The starting design is a nanobody against a DUF86 domain-containing protein. Residues are numbered sequentially along each chain, not by an antibody scheme.

Target: MQRDRAYMLDIIEAAKLAVSYIENKRKEDFLNDIQCQDAVIRRLEIIGEAARRITDETMTAFPSLPWREMIGIRNIMIHEYNDVDLDIVFKTVQKDLPSLIKSLEEILK

Starting nanobody: EVQLVESGGGLVQAGGSLRLSCVASGIDVGDYPMAWYRQPPGNERDWVATIWFWGTTYADSVKGRFTVSRDNAKNTLYLQMNSLEPEDTATYYCWDDANGIWGQGTLVTVSS

Computed backbone of the complex, before any changes:
Amino acid sequence: MQRDRAYMLDIIEAAKLAVSYIENKRKEDFLNDIQCQDAVIRRLEIIGEAARRITDETMTAFPSLPWREMIGIRNIMIHEYNDVDLDIVFKTVQKDLPSLIKSLEEILK
Amino acid sequence: EVQLVESGGGLVQAGGSLRLSCVASGIDVGDYPMAWYRQPPGNERDWVATIWFWGTTYADSVKGRFTVSRDNAKNTLYLQMNSLEPEDTATYYCWDDANGIWGQGTLVTVSS
Repeated sequence: MQRDRAYMLDIIEAAKLAVSYIENKRKEDFLNDIQCQDAVIRRLEIIGEAARRITDETMTAFPSLPWREMIGIRNIMIHEYNDVDLDIVFKTVQKDLPSLIKSLEEILK
Repeated sequence: EVQLVESGGGLVQAGGSLRLSCVASGIDVGDYPMAWYRQPPGNERDWVATIWFWGTTYADSVKGRFTVSRDNAKNTLYLQMNSLEPEDTATYYCWDDANGIWGQGTLVTVSS
């Protein structure tokens, strides 16, 4: 649990940065901004790396969180030949990360 | 302003099925994770299922029997409940985490 708290904080930090990078962007703006795309994708990869280190005990204690989806986030974003689905990237940040942040912050209080 | 209205509860025999609906107004059900909770008589609310953009998560006690889904055109969240057991007897609530809003609940009674 103590190491898992550090990994949950890493997830929160990466998620907040990803949200901040797109906060005032329309999807069309994101699709035309390679630097923003790269920054967001790196934050999502960090979320996946940290989630992989979280113990099964913690995942079982907080089963409402999408642990398996976080761990597999590269598979969600990356198609054959290393193509990234930028629509999925944008929607993941827009739709799920704010609630993920809120949920993890509740756990850590 | 934001309202969640559950329906579809009722009395059902063990082994039966029900489909619960949660109609939303003031929000779009496709824009946030949405959840189902239940409160058995005399007990605390227990989490049942959450629908994320990433995917769907379920409490162990309902996995394989319950399915959450949503229809964005009808602005409605669904809970399909199969193979119902007496232990599933509860008032079922939908939950909008982003706005902190509960519905009023719909009672499901499973008789043996």

The binder leans mainly on CDR2. Its W52 lies against target L65, P66, D96, S99 and L100, its F53 against target I88, K91, T92 and K95, and its W54 against a largely nonpolar patch including target P66, M70 and I73. Binder W47 and T57 meet the target loop around S64. Binder D31 and D97 form salt bridges with target K95 and K102, respectively.

Every structure and effect here is computed, not measured, with effects drawn from comparing predicted interfaces.

## Round 1: W52R and D97S

W52R with D97S is predicted to diminish binding sharply. In the parent sequence, the best design so far, binder W52 spreads its ring across target L65, P66 and L100, while binder D97 pairs with target K102. The variant has no reliable docked position. Losing a broad ring and a charge pair together could explain that.

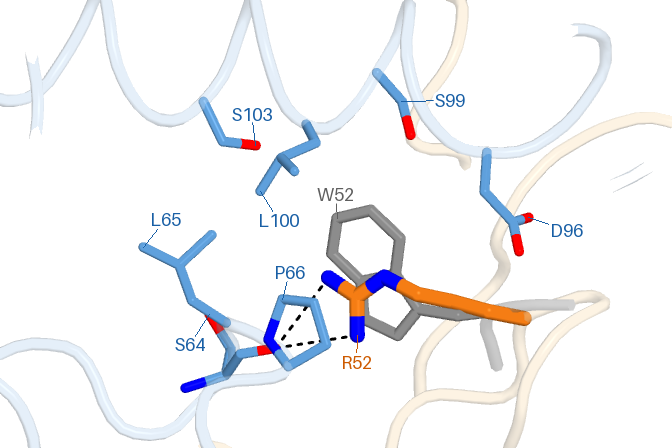
W52R near target S64, L65, P66 and L100, with the old side chain gray, the new one orange and target residues blue. Throughout, dashed lines are the polar contacts of just the one model drawn; the text goes by what most predictions agree on, which may be fewer bonds.

## Round 2: G30Q and G55Y

For G30Q with G55Y, the prediction is greatly diminished binding. Binder G30 in the parent makes a backbone hydrogen bond to target K95, and binder G55 only grazes target E69. The variant cannot be placed with confidence. Glycine permits backbone angles that other residues resist, so either loop may need it.

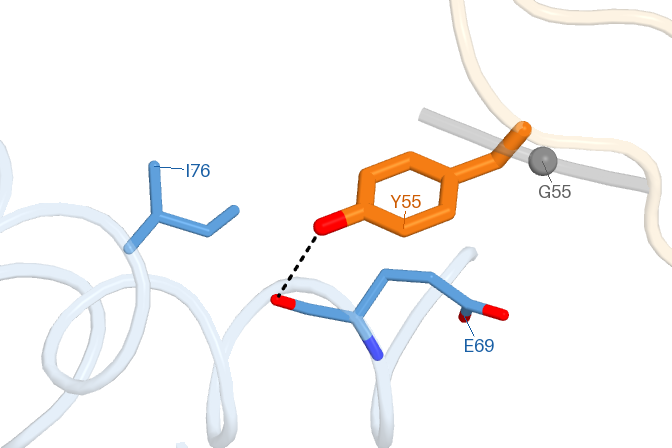
G55Y beside target E69 and I76.

## Round 3: F53L and T57I

Combining F53L and T57I is predicted to diminish binding severely, and leaves the docking uncertain. Leucine lacks the flat ring that binder F53 lays against target I88, K91, T92 and K95. Isoleucine lacks the hydroxyl with which binder T57 probably makes its hydrogen bond to the target S64 backbone. Either loss could matter.

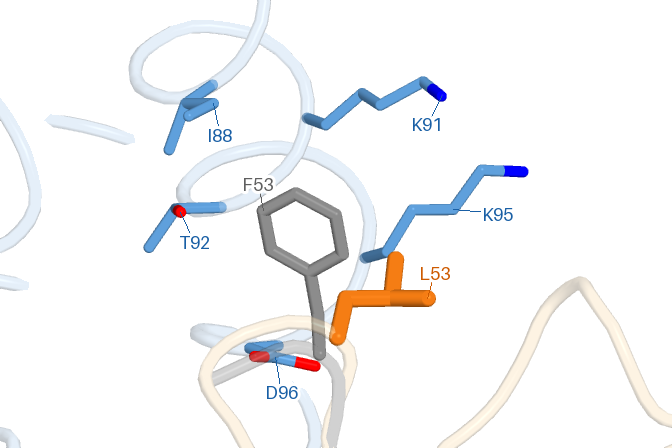
F53L among target I88, K91, T92 and K95.

## Round 4: T50H and A98G

T50H with A98G is predicted to boost binding. Binder H50 rests against target S64, which threonine only brushed. In CDR3, G98 comes just within reach of target S99 and K102, where alanine had no lasting contact, although binder D97 stops packing against K102. These modest shifts do not reveal which replacement helps. Both enter the parent sequence.

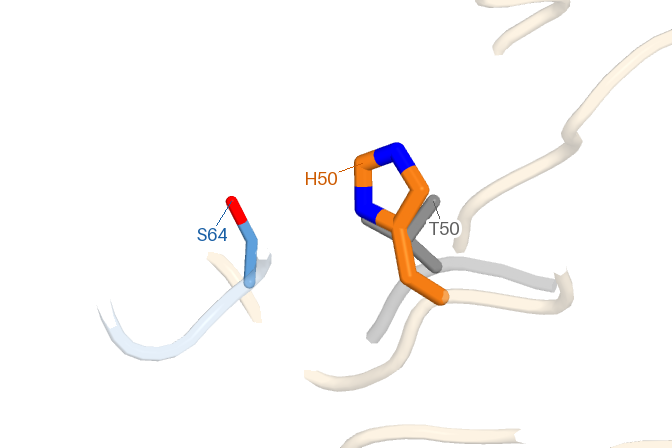
T50H next to target S64.

## Round 5: W54Y and D97E

With W54Y and D97E, binding is predicted to diminish steeply. Binder W54 covers a patch including target M70, I73, I76, L97 and L100, whereas binder D97 now only skims target S99. No dependable complex emerges. Tyrosine's hydroxyl may suit that greasy patch poorly, though the longer acid at 97 could also be responsible.

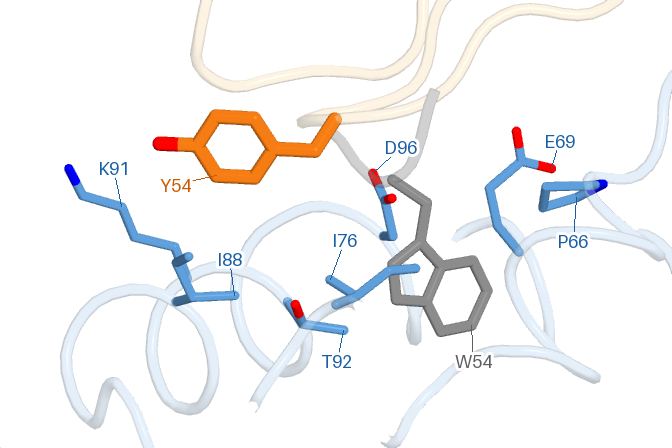
W54Y near target P66, E69, I76 and T92, with the variant laid onto the earlier design's pose.

## Round 6: H50Y and F53E

The pair H50Y and F53E is predicted to diminish binding greatly. Binder Y50 lies against target S64 as histidine did. Binder E53 keeps the backbone hydrogen bond to target D96, but packs only against K91, giving up I88, T92 and K95. Binder D31 loses its salt bridge to target K95, while binder D97 gains a hydrogen bond to target S99. Despite the nearby lysines, this site seems to favor a ring over a negative charge.

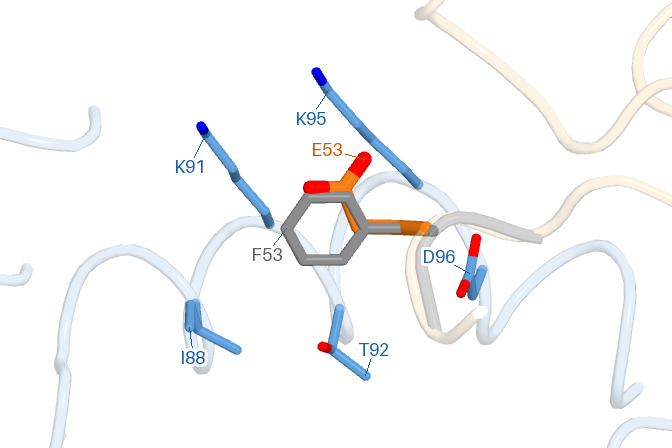
F53E beside target I88, K91, T92 and K95.

## Round 7: D31E and P33N

D31E with P33N is predicted to diminish binding heavily. Binder E31 shifts its salt bridge from target K95 to K91, keeping a backbone hydrogen bond to K95. Binder N33 hydrogen-bonds to target D96 and S99, where proline packed against S99. Despite some new packing elsewhere, binder G30, H50 and F53 lose contacts with target K95, S64 and I88, respectively. The new polar bonds may come at the cost of a well-seated CDR1.

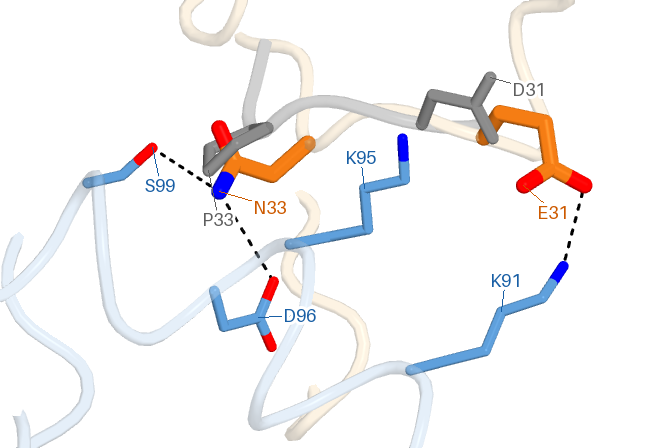
P33N and D31E near target K91, K95, D96 and S99.

## Round 8: H50T and W54L

For H50T with W54L, the prediction is boosted binding. Binder position 50 reverts to threonine and to faint contact with target S64. Binder L54 keeps target E69, I76 and T92 and the backbone bond to D96, but lets go of P66, M70, I73, L97 and L100. Binder D97 gains a hydrogen bond to target S99. The reduced packing does not explain the gain, though a smaller side chain may let the loop settle more easily. Both replacements carry forward.

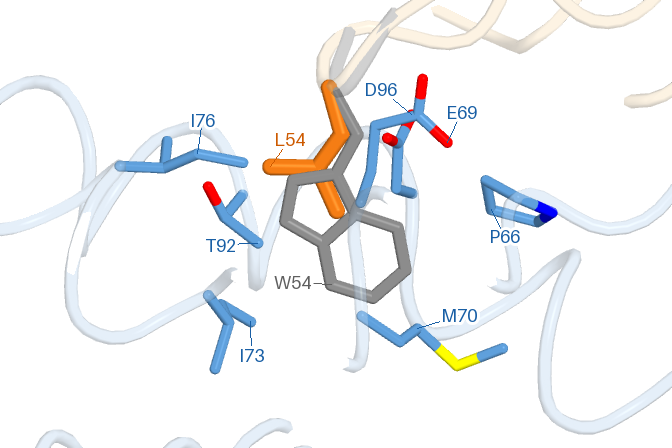
W54L facing target E69, M70, I73, I76 and T92.

## Round 9: P33G and W52R

Together, P33G and W52R are predicted to diminish binding drastically, with no trustworthy placement on the target. Binder P33 and W52 both lie against target S99 in the parent. Glycine probably loosens CDR1, while arginine puts a flexible, charged chain where a rigid ring met target L65, P66 and L100.

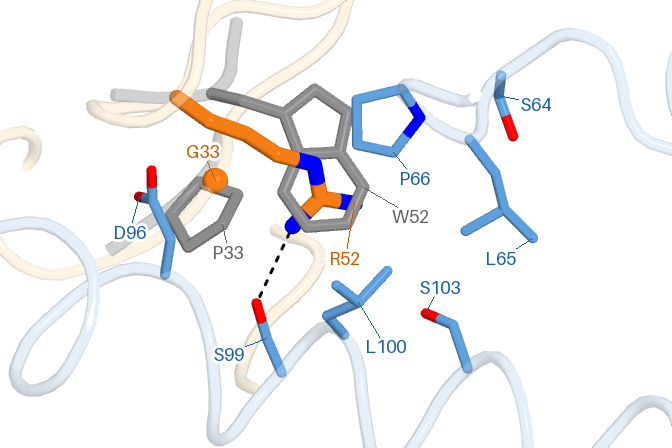
W52R and P33G near target L65, P66, S99 and L100.

## Round 10: W52R and L54W

W52R with L54W is predicted to diminish binding strongly. Binder R52 retains the hydrogen bond to the target S64 backbone but packs only against P66. Binder W54 regains target M70, I73, L97 and L100, yet CDR1 loses its hold on target K95 and S99. Since earlier parents accommodate W54, arginine is the likelier cause.

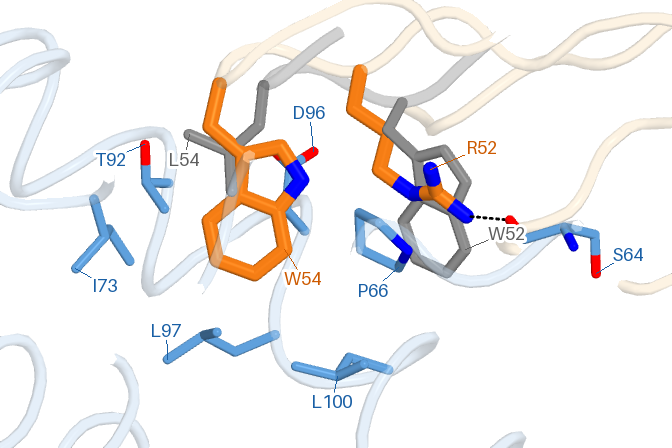
L54W and W52R near target S64, P66, I73 and L100.

## Round 11: Y32R and F53L

Binding is predicted to diminish with Y32R and F53L. Binder R32, like tyrosine, hardly reaches target K95. Binder L53 holds target K91 and T92 but loses I88 and K95, and binder G30 loses its backbone bond to K95. Leucine appears too small to span the site, and arginine near a lysine may add repulsion.

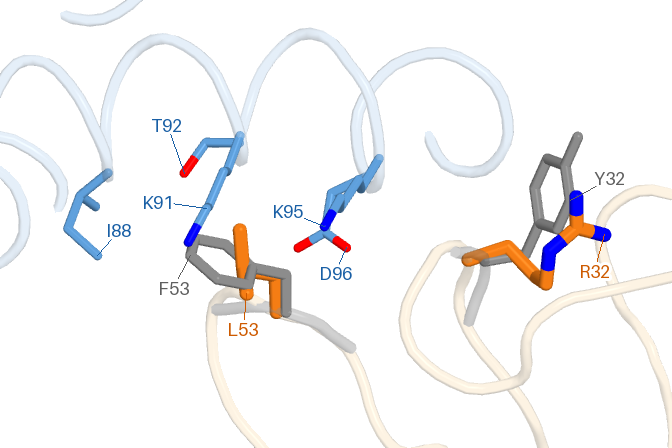
F53L and Y32R around target I88, K91, T92 and K95.

## Round 12: D31E and T56N

D31E with T56N is predicted to diminish binding. Binder E31 keeps the salt bridge to target K95, and binder N56 grazes target E69 as threonine did. Farther away, binder D97 loses its hydrogen bond to target S99. Contacts at the replaced positions do not account for the decline.

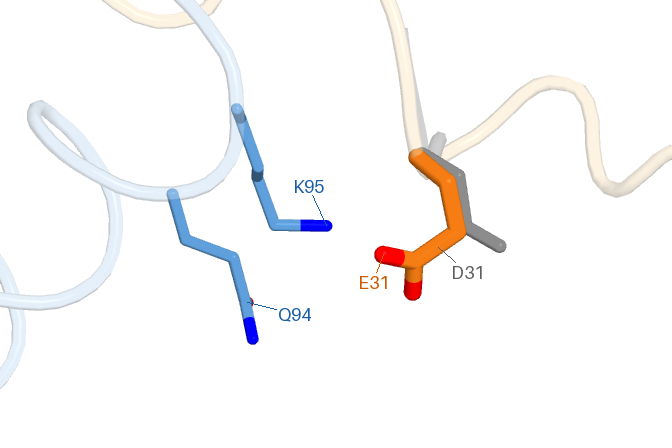
D31E beside target Q94 and K95.

## Round 13: L54I and G100E

The pair L54I and G100E is predicted to boost binding. Binder I54 keeps leucine's contacts and adds target P66. In CDR3, E100 forms a salt bridge with target K102, where glycine had no stable contact, and binder D97 pairs with that lysine again. Both the branched side chain's fit and the added charge are plausible contributors, and both join the parent sequence.

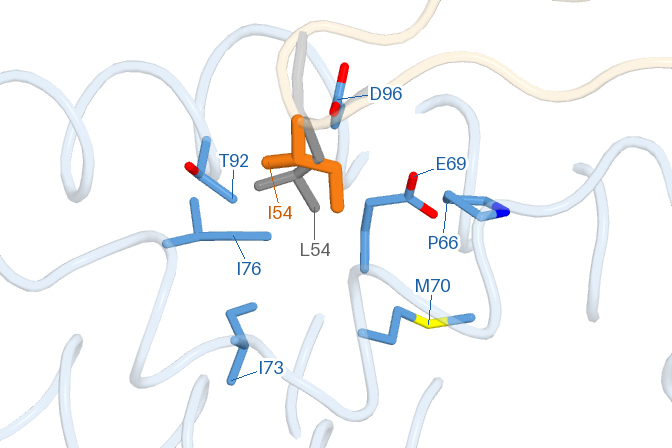
L54I among target P66, E69, I76 and T92.

## Round 14: F53E and E100G

With F53E and E100G, the prediction is diminished binding. Binder E53 again packs only against target K91, and binder D31 again loses its salt bridge to target K95. Returning binder position 100 to glycine removes its bridge to target K102. The interface thins in both places, so neither replacement can be singled out.

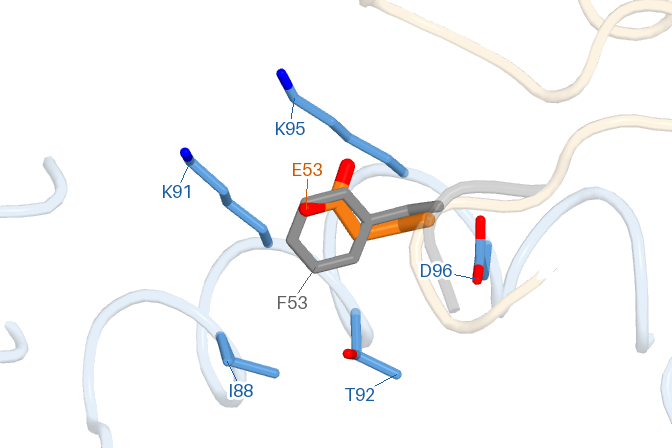
F53E facing target I88, K91, T92 and K95.

## Round 15: F53M and E100Q

F53M with E100Q is predicted to diminish binding sharply. Binder M53, although nonpolar, packs only against target K91, suggesting that phenylalanine's shape matters as well as its greasiness. Binder Q100 resembles glutamate in size but lacks its charge, and the salt bridge to target K102 fades to a glancing touch.

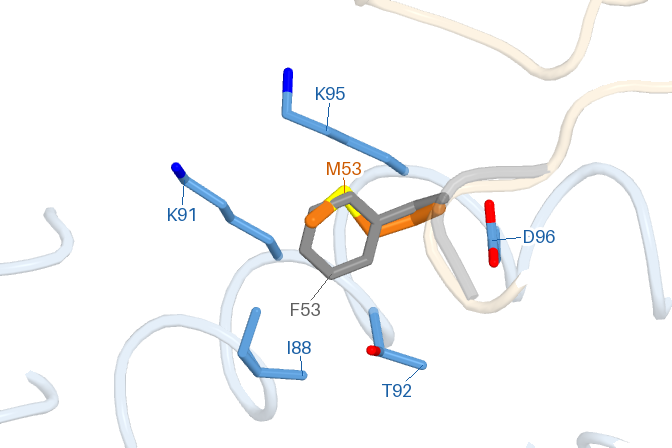
F53M beside target I88, K91, T92 and K95.

## Round 16: W52H and E100Y

Binding is predicted to diminish severely with W52H and E100Y, and the variant finds no convincing position. Histidine is probably too small and polar to cover target L65, P66 and L100 as binder W52 does. Tyrosine at binder position 100 cannot supply the charge that pairs with target K102.

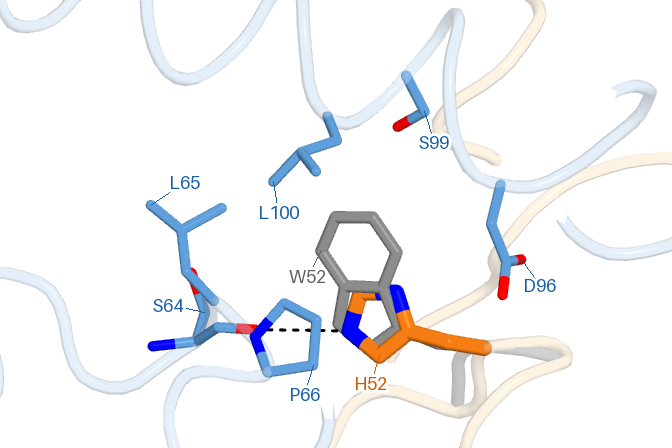
W52H near target L65, P66, S99 and L100.

## Round 17: P33V and D97F

P33V with D97F is predicted to diminish binding. Binder V33 rests against target S99 as proline did. Binder F97 also lies against S99, but gives up aspartate's hydrogen bond to it, along with the salt bridge and backbone bond to target K102. Those polar losses are the likelier explanation.

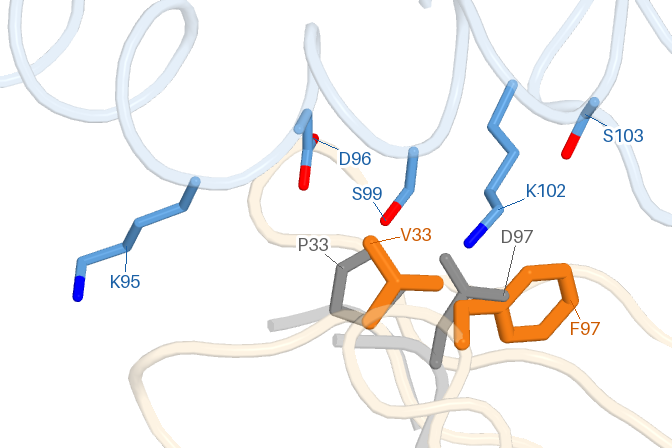
D97F and P33V near target S99, K102 and S103.

## What the predictions favor

The best design overall comes from round 13 and carries W54I, A98G and G100E. It is predicted to bind far better than the start, with a confidently modelled interface.

Final nanobody: EVQLVESGGGLVQAGGSLRLSCVASGIDVGDYPMAWYRQPPGNERDWVATIWFIGTTYADSVKGRFTVSRDNAKNTLYLQMNSLEPEDTATYYCWDDGNEIWGQGTLVTVSS

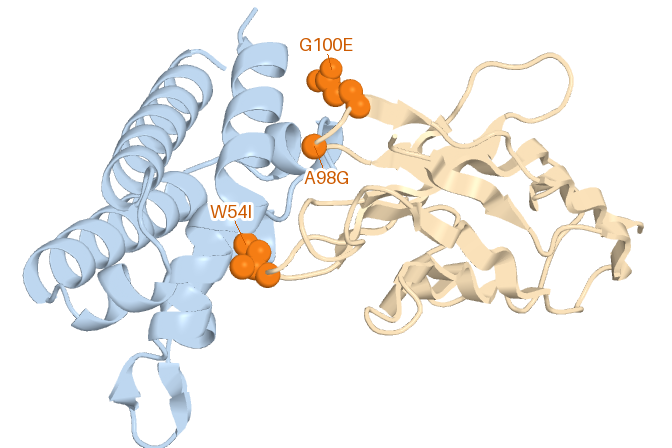
The final complex, with the target pale blue, the binder pale orange and side chains that differ from the start as orange spheres.

Because replacements come in pairs, each position's preference is an inference. The predictions favor a CDR2 core with tryptophan at binder 52 over target L65, P66 and L100, and phenylalanine at 53 spanning target I88 to K95. Binder 54 suits a medium-sized nonpolar side chain, with isoleucine meeting target P66, E69, I76 and T92. Around this core, they favor binder D31 facing target K95, acids at binder 97 and 100 facing target K102, and binder W47 and T57 against the target S64 loop.

They argue against arginine or histidine at binder 52, against leucine, methionine or glutamate at 53, and against removing the CDR3 acids. Binder G30, P33 and G55 are best kept, as they probably shape the loops that present these contacts.